A helical protein surface poses an awkward chemical problem. Most of its backbone hydrogen bonds are already satisfied within the helices, so a binder must recognize it largely through side chains, matching their shapes while paying for any water it displaces. Our target is a rubrerythrin diiron-binding domain-containing protein, possibly a single domain of it, and our binder is a nanobody of 118 residues.

Target sequence: MFTNNLYNLMLQAVEEHKSLWRIKDDYMQDASQSPESLAFWEKAIEDKENHIRELKVLIREELNK

Starting nanobody: ELQLVESGGGLVQAGGSLTVSCAASGRTSSINAMGWSRQAPGKERELVAVILSYGFTIYADTVKGRFTISRDNAKNTLYLQMNSLKPEDTAMYYCAAGPPEDPYEWYWGQGTQVTVSG

Predicted starting complex, target first:
């Protein structure tokens, strides 16, 4: 119930969300003159959104055990 | 050091509502998650709800739709609003916080008793 796994999943969700916010708010603007960097950041956004969705499911499963 | 103190428990009739509170003090600025657990007599402690530092909330199925977790950052206070209470919700309710610098340990309060009659 109160496992290291649950804590790690929650911490990872928080860290992924913080990183996603910085990419959208700051990094995309700073990379505006670099098409290759912009492409990387666009891919990173997609990957992190997927990670956050998966993490939310796993956290909910841990809460119901 | 982080300290958690629950309050607001009491006796309430089935179908009623009650809010319990958790005041956090000490090293509160780096908490990544907070939550509520409960333990009924003769049962294992179960997690009820968590709130992540960016505001996202997640509920156990047994309370979803009836309970609301929230946090007032200005007061360093965590709340659990409990509606449509049932006798099976009778338990000691514990506040928890996910640690500022030690990922191996949850901090816990001493608990507040909620008793649902009828």
């Amino acid at each position: 119930m109160f496992t290291n796994n649950l804590y790690n999943l929650m911490l990872q969700a928080v860290e992924e969300h913080k990183s996603l916010w910085r990419i959208k708010d700051d990094y995309m603007q700073d990379a505006s003159q670099s098409p290759e960097s912009l492409a990387f950041w666009e891919k990173a956004i997609e990957d992190k959104e997927n990670h956050i969705r998966e993490l939310k499911v796993l956290i909910r499963e841990e809460l119901n055990k | 050091e982080l300290q958690l103190v629950e309050s607001g428990g009491g006796l309430v009739q089935a179908g009623g509502s009650l809010t319990v509170s958790c005041a956090a003090s000490g090293r509160t600025s780096s908490i990544n998650a907070m939550g509520w657990s409960r333990q009924a007599p003769g049962k294992e402690r179960e997690l009820v709800a968590v709130i992540l530092s960016y505001g996202f909330t997640i509920y156990a199925d047994t309370v979803k739709g009836r309970f609301t977790i929230s946090r007032d950052n200005a007061k360093n206070t965590l709340y659990l609003q409990m509606n449509s209470l049932k006798p099976e919700d009778t338990a000691m309710y514990y506040c928890a916080a996910g640690p500022p610098e030690d990922p191996y340990e949850w901090y816990w309060g001493q608990g507040t008793q909620v008793t649902v009659s009828g």

Residues are numbered sequentially along each chain, not by an antibody convention. Every structure and binding effect here is a computer prediction, and none is measured. Each candidate carries substitutions in the nanobody and is built from, and compared with, the best design so far.

We begin with L52F in CDR2, the second of the binding loops. The starting design has no reliable placement on the target, so we cannot say what its Leu52 touches. The calculation disfavors the substitution, and leucine stays. The candidate's placement is also uncertain, which leaves the result unexplained.

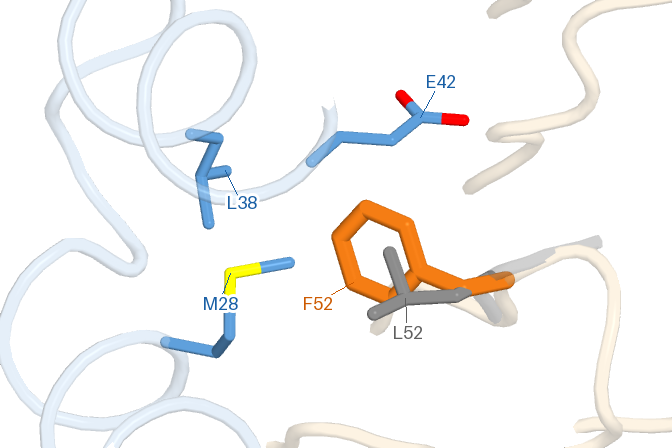
L52F near target Met28, Leu38 and Glu42, with the old binder laid onto the new pose; in close-ups the old side chain is gray, the new one orange and target residues blue. The close-ups each come from a single predicted structure, whose polar contacts are dashed; the text follows the consensus of the predictions, so the two can differ.

N32H+Y54F alters CDR1 and CDR2 together, again at positions with no assignable contacts. The calculation is indifferent, and neither substitution is kept. Trading an amide for an imidazole and removing a hydroxyl still gives no dependable pose.

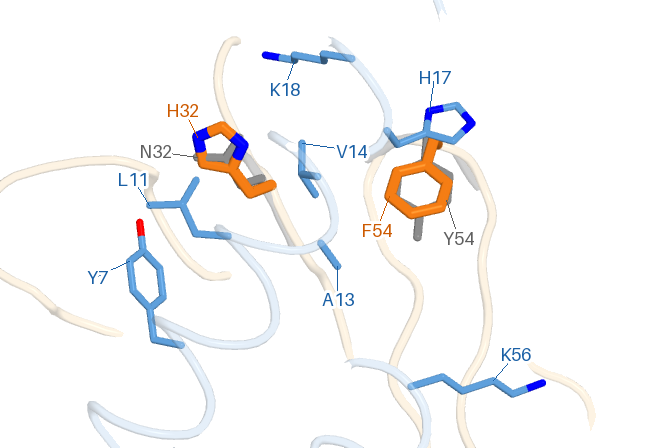
N32H+Y54F, with target residues including Leu11, Val14, His17 and Lys18.

I58V removes a single carbon from Ile58 of CDR2, whose partners are likewise unknown. This candidate is favored by the calculation and becomes the best design so far. There is now a credible pose, with Val58 resting against target Ile59, Arg60 and Leu63. Perhaps the shorter branched side chain fits more easily against this helix, though we have no trustworthy earlier pose for comparison.

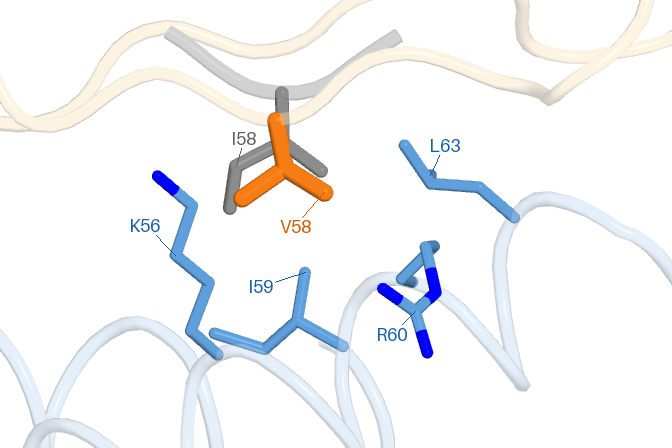
I58V beside target Lys56, Ile59, Arg60 and Leu63.

In CDR3, E105K reverses the charge of Glu105, which has no consistent contact with the target. The result is about the same, so glutamate remains. Lysine finds no steady partner either, suggesting that charge matters little here, although the neighboring binder Tyr104 loses its hydrogen bond and packing with target Asn8.

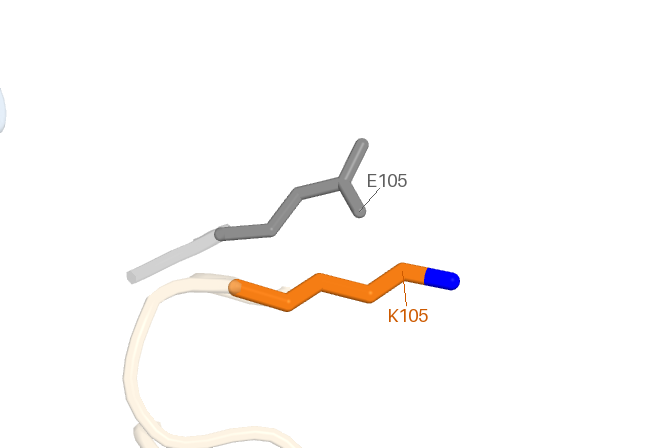
E105K, with no target residue near enough to draw.

F56M replaces a CDR2 phenylalanine that lies against target Ala13, His17, Ile52 and Lys56. The calculation favors methionine, and we carry it forward. Of those partners it keeps only Lys56, and binder Tyr54 loses touch with target Lys18. The contacts therefore do not explain the gain, though a flexible chain may settle between the helices with less strain than a rigid ring.

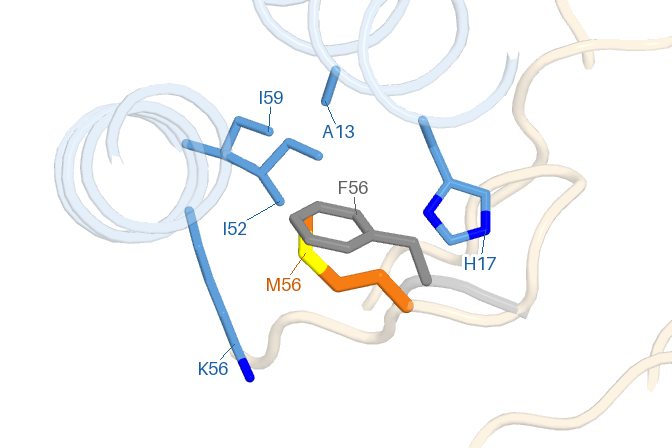
F56M among target Ala13, His17, Ile52, Lys56 and Ile59.

Gly98 in CDR3 only grazes target Tyr7, and G98I gives it a branched hydrocarbon side chain. The substitution is favored and joins the best design so far. Ile98 sits firmly against Tyr7, plausibly burying surface that glycine leaves open. Elsewhere, binder Tyr54 and Met56 pick up target Lys18 and His17, respectively, while binder Ala33, Arg45 and Val50 let go of target Met10, Met1 and Phe2.

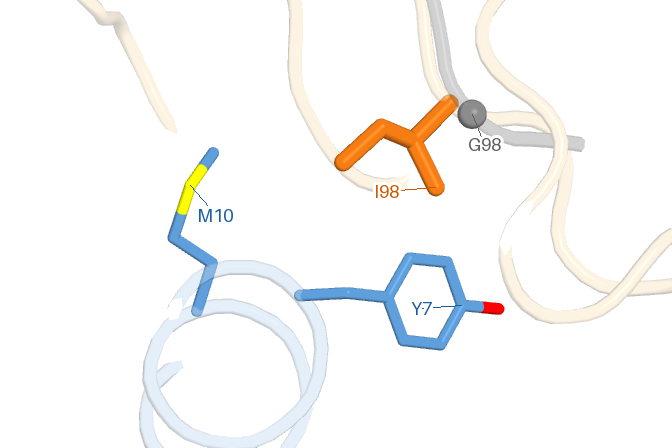
G98I with target Tyr7 and Met10.

N32A removes the amide of binder Asn32, which leans on target Leu11. The calculation shows no clear preference, and asparagine stays. Alanine reaches Leu11 too, so the amide seems unnecessary for that contact. Binder Val50 meanwhile slips away from target Met10.

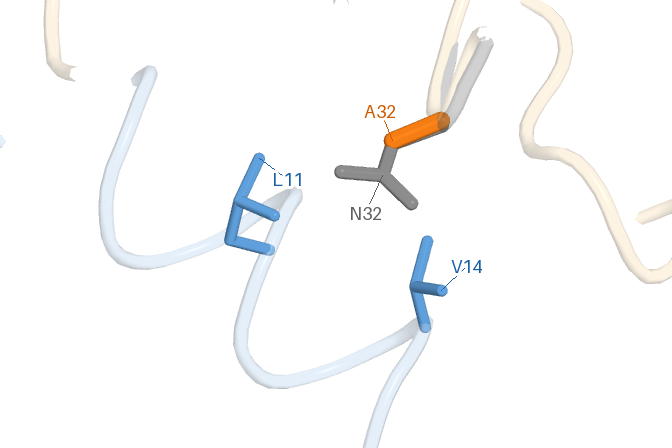
N32A next to target Leu11 and Val14.

Binder Leu52 now covers target Met10 and Val14, and L52A cuts it back to a methyl group. This is disfavored by the calculation and is set aside. Alanine only brushes those partners, and binder Tyr54 and Trp106 lose target Val14 and Met10, respectively. Lost hydrophobic packing probably outweighs a new backbone hydrogen bond between binder Asp102 and target Tyr7.

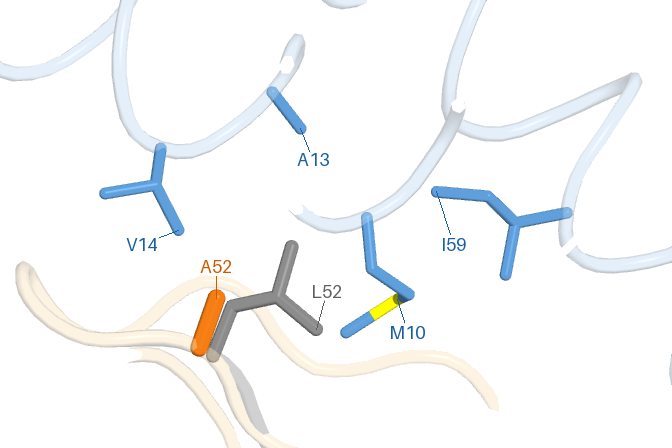
L52A facing target Met10, Ala13, Val14 and Ile59.

W106V shrinks a CDR3 tryptophan that contacts target Phe2 and Met10. The candidate comes out roughly level, so tryptophan is retained. Valine holds only Phe2, but binder Ala96 and Ile98 also move against that ring, which may compensate for the missing bulk.

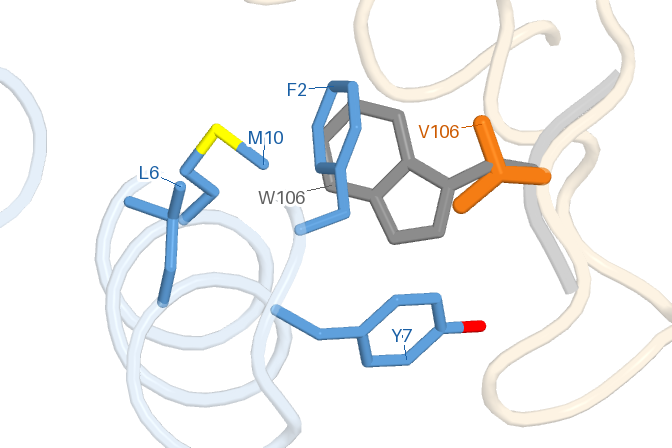
W106V with target Phe2, Leu6, Tyr7 and Met10.

S53N lengthens Ser53 of CDR2, a residue in glancing contact with target Val14. It is neither favored nor disfavored, and serine stays. Asparagine meets Val14 more fully, but a polar amide presumably gains little against a hydrocarbon.

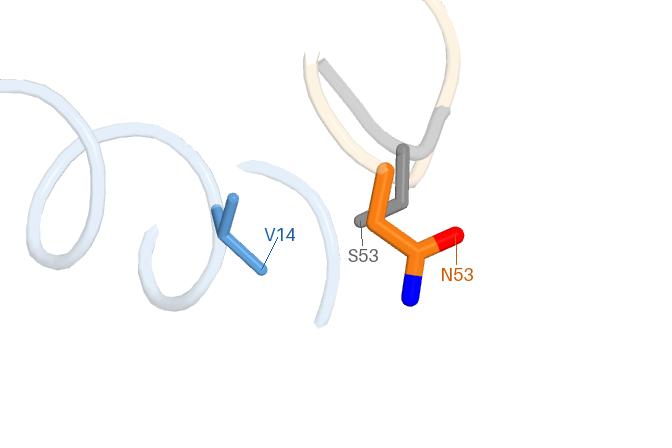
S53N beside target Val14.

M56H puts an imidazole where binder Met56 touches target Ala13, His17 and Lys56. The calculation strongly disfavors it, and methionine remains. The candidate can no longer be placed with confidence. Since both phenylalanine and methionine support a pose, the likely difficulty is histidine's polarity in a partly buried spot.

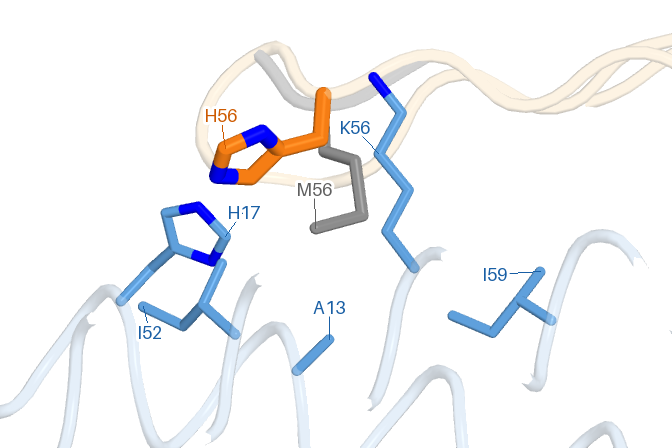
M56H laid onto the earlier design's pose, near target Ala13, His17, Ile52 and Lys56.

Y54R+W106E exchanges two aromatic residues for charged ones. Binder Tyr54 lies along target Val14, His17, Lys18 and Trp21, while Trp106 covers target Phe2 and Met10. The pair is heavily disfavored and is dropped. No reliable pose survives. Burying charges against largely nonpolar patches is probably costly, but we cannot divide the blame between the substitutions.

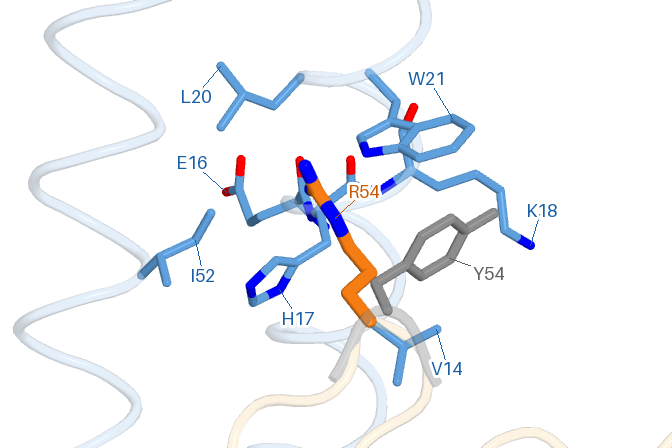
Y54R laid onto the earlier design's pose, with target residues including Val14, His17, Lys18 and Trp21.

P100V replaces a CDR3 proline that makes no lasting target contact. The calculation registers essentially no change, and proline is kept. Valine also stays clear of the target, and the loop apparently tolerates losing the proline ring.

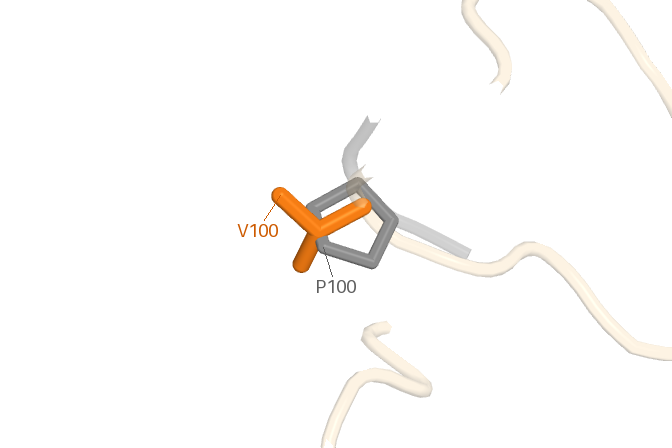
P100V, with no target residue within drawing distance.

N32G+P99D removes the binder side chain at position 32, which rests on target Leu11, and replaces binder Pro99, which has no steady partner. The calculation favors the pair, and both enter the best design so far. Gly32 just skims target Leu11 and Val14, while Asp99 forms a backbone hydrogen bond with target Tyr7. Binder Ser37, Ile98 and Pro100 gain contacts with target Phe2, Met10 and Leu11, respectively. Added backbone freedom may let the loops settle closer, but neither substitution can be credited alone.

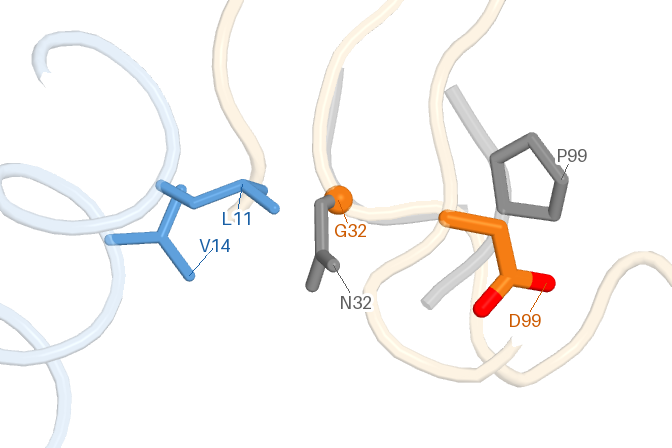
N32G+P99D with target Leu11 and Val14.

Y104L changes a CDR3 tyrosine that contacts target Asn4, Tyr7 and Asn8, with a hydrogen bond to Asn8 and a backbone hydrogen bond to Tyr7. Leucine is disfavored by the calculation, so tyrosine stays. The Asn4 and Tyr7 interactions persist, while those with Asn8 disappear. Recall that E105K also loses the Asn8 contacts, at no evident cost, so the aromatic ring itself may matter.

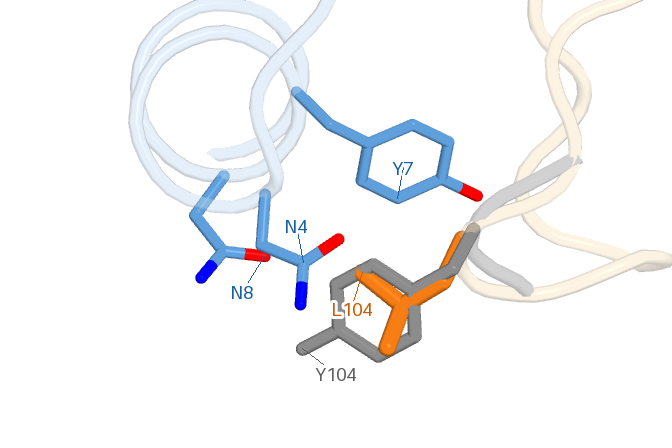
Y104L against target Asn4, Tyr7 and Asn8.

Next door, binder Pro103 lightly touches target Tyr7, and P103S makes it a serine. The calculation disfavors this candidate, and it is not kept. Serine has the same faint contact, but binder Lys64 now approaches target Arg60. Repulsion between these positive charges may contribute, as the local contacts offer no explanation.

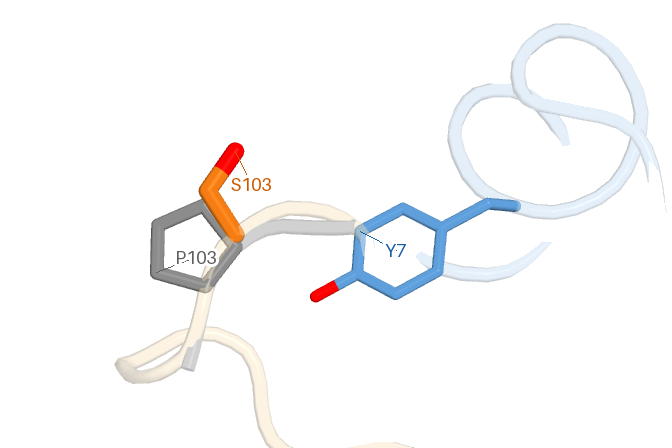
P103S near target Tyr7.

P100S+P103R replaces binder Pro100, now resting on target Leu11, together with Pro103 at the edge of target Tyr7. The outcome is about even, and both prolines remain. Serine and arginine reproduce the old contacts. Proline thus seems not to be strictly required at 103, although the paired change hides arginine's own effect.

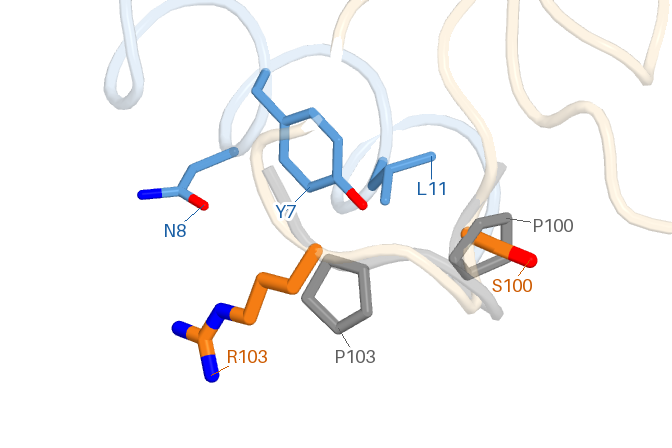
P100S+P103R with target Tyr7, Asn8 and Leu11.

V50M lengthens a CDR2 valine seated against target Met10 and Leu63. Methionine is disfavored, and valine stays. Both partners are retained, but the surroundings shift. Binder Ser53 and Met56 gain target Val14 and Ala13, and binder Thr57 adds a backbone hydrogen bond to target Lys56, while binder Val58 and Trp106 lose target Lys56 and Tyr7. The longer chain may be pushing its neighbors into a poorer fit.

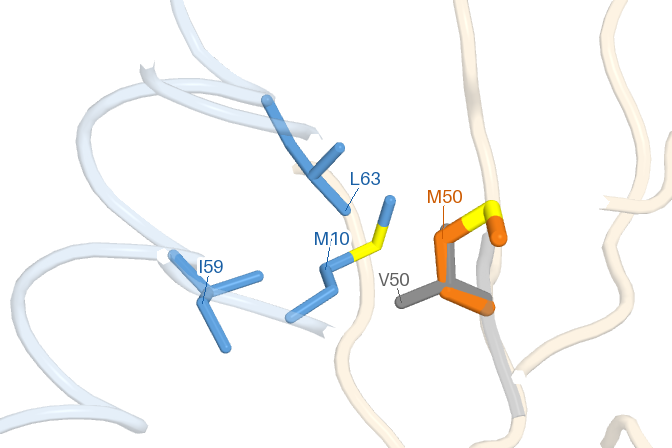
V50M among target Met10, Ile59 and Leu63.

V58Y+I98E enlarges binder Val58, which meets target Lys56, Ile59, Arg60 and Leu63, and puts a charge in place of binder Ile98, which meets target Tyr7, Met10 and Leu11. The calculation disfavors the combination by a wide margin, and neither substitution is adopted. The pose becomes uncertain. Crowding at 58 and a buried carboxylate at 98 are both plausible causes, and this candidate cannot separate them.

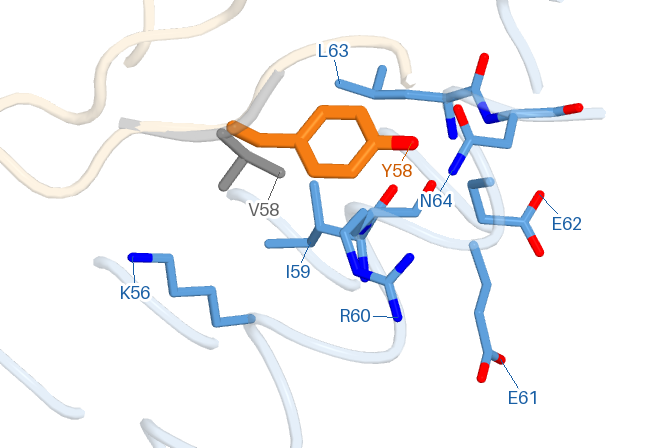
V58Y laid onto the earlier design's pose, with target residues including Lys56, Ile59, Arg60 and Leu63.

The best design overall carries N32G+F56M+I58V+G98I+P99D. It is strongly favored over the start, and its interface is predicted with confidence.

Its sequence: ELQLVESGGGLVQAGGSLTVSCAASGRTSSIGAMGWSRQAPGKERELVAVILSYGMTVYADTVKGRFTISRDNAKNTLYLQMNSLKPEDTAMYYCAAIDPEDPYEWYWGQGTQVTVSG

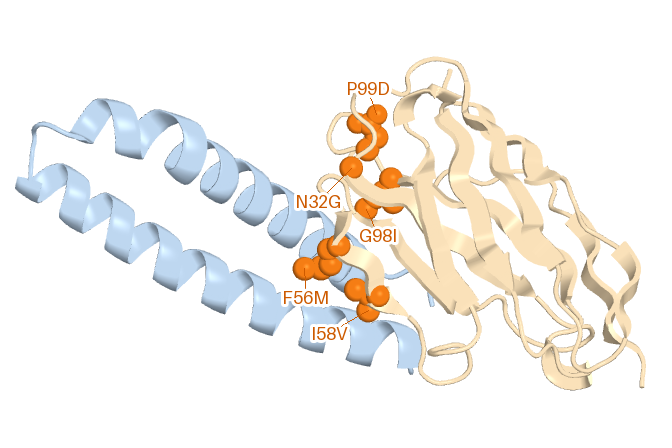
The whole final complex, with the target pale blue, the binder pale orange and the side chains that differ from the start as orange spheres.

What, then, does this target want? The predictions favor a mostly nonpolar surface fitted closely to its helices. In CDR2, that means compact valines at 50 and 58 around target Leu63, leucine at 52 over target Met10 and Val14, and a flexible, nonpolar methionine at 56 against target His17 and Lys56. Binder Tyr54 extends this surface to target Trp21. In CDR3, the predictions favor isoleucine at 98 against target Tyr7, Met10 and Leu11, and tyrosine at 104 beside target Asn4, Tyr7 and Asn8. Either tryptophan or valine serves at 106, next to target Phe2, and binder Gly32 and Asp99 are favored as a pair.

The framework also takes part in the model, though no candidate tests it. Binder Ser37, Arg45 and Leu47 surround target Phe2, and binder Asp61 forms a salt bridge with target Arg60 and hydrogen bonds with target Asn64. Binder positions 53, 100 and 105 tolerate the substitutions tried.

The predictions argue against shrinking Leu52, lengthening Val50, and placing histidine at 56, serine at 103 or leucine at 104. Charges at 54, 98 and 106 and a large ring at 58 also look best avoided, although that evidence comes only from paired substitutions.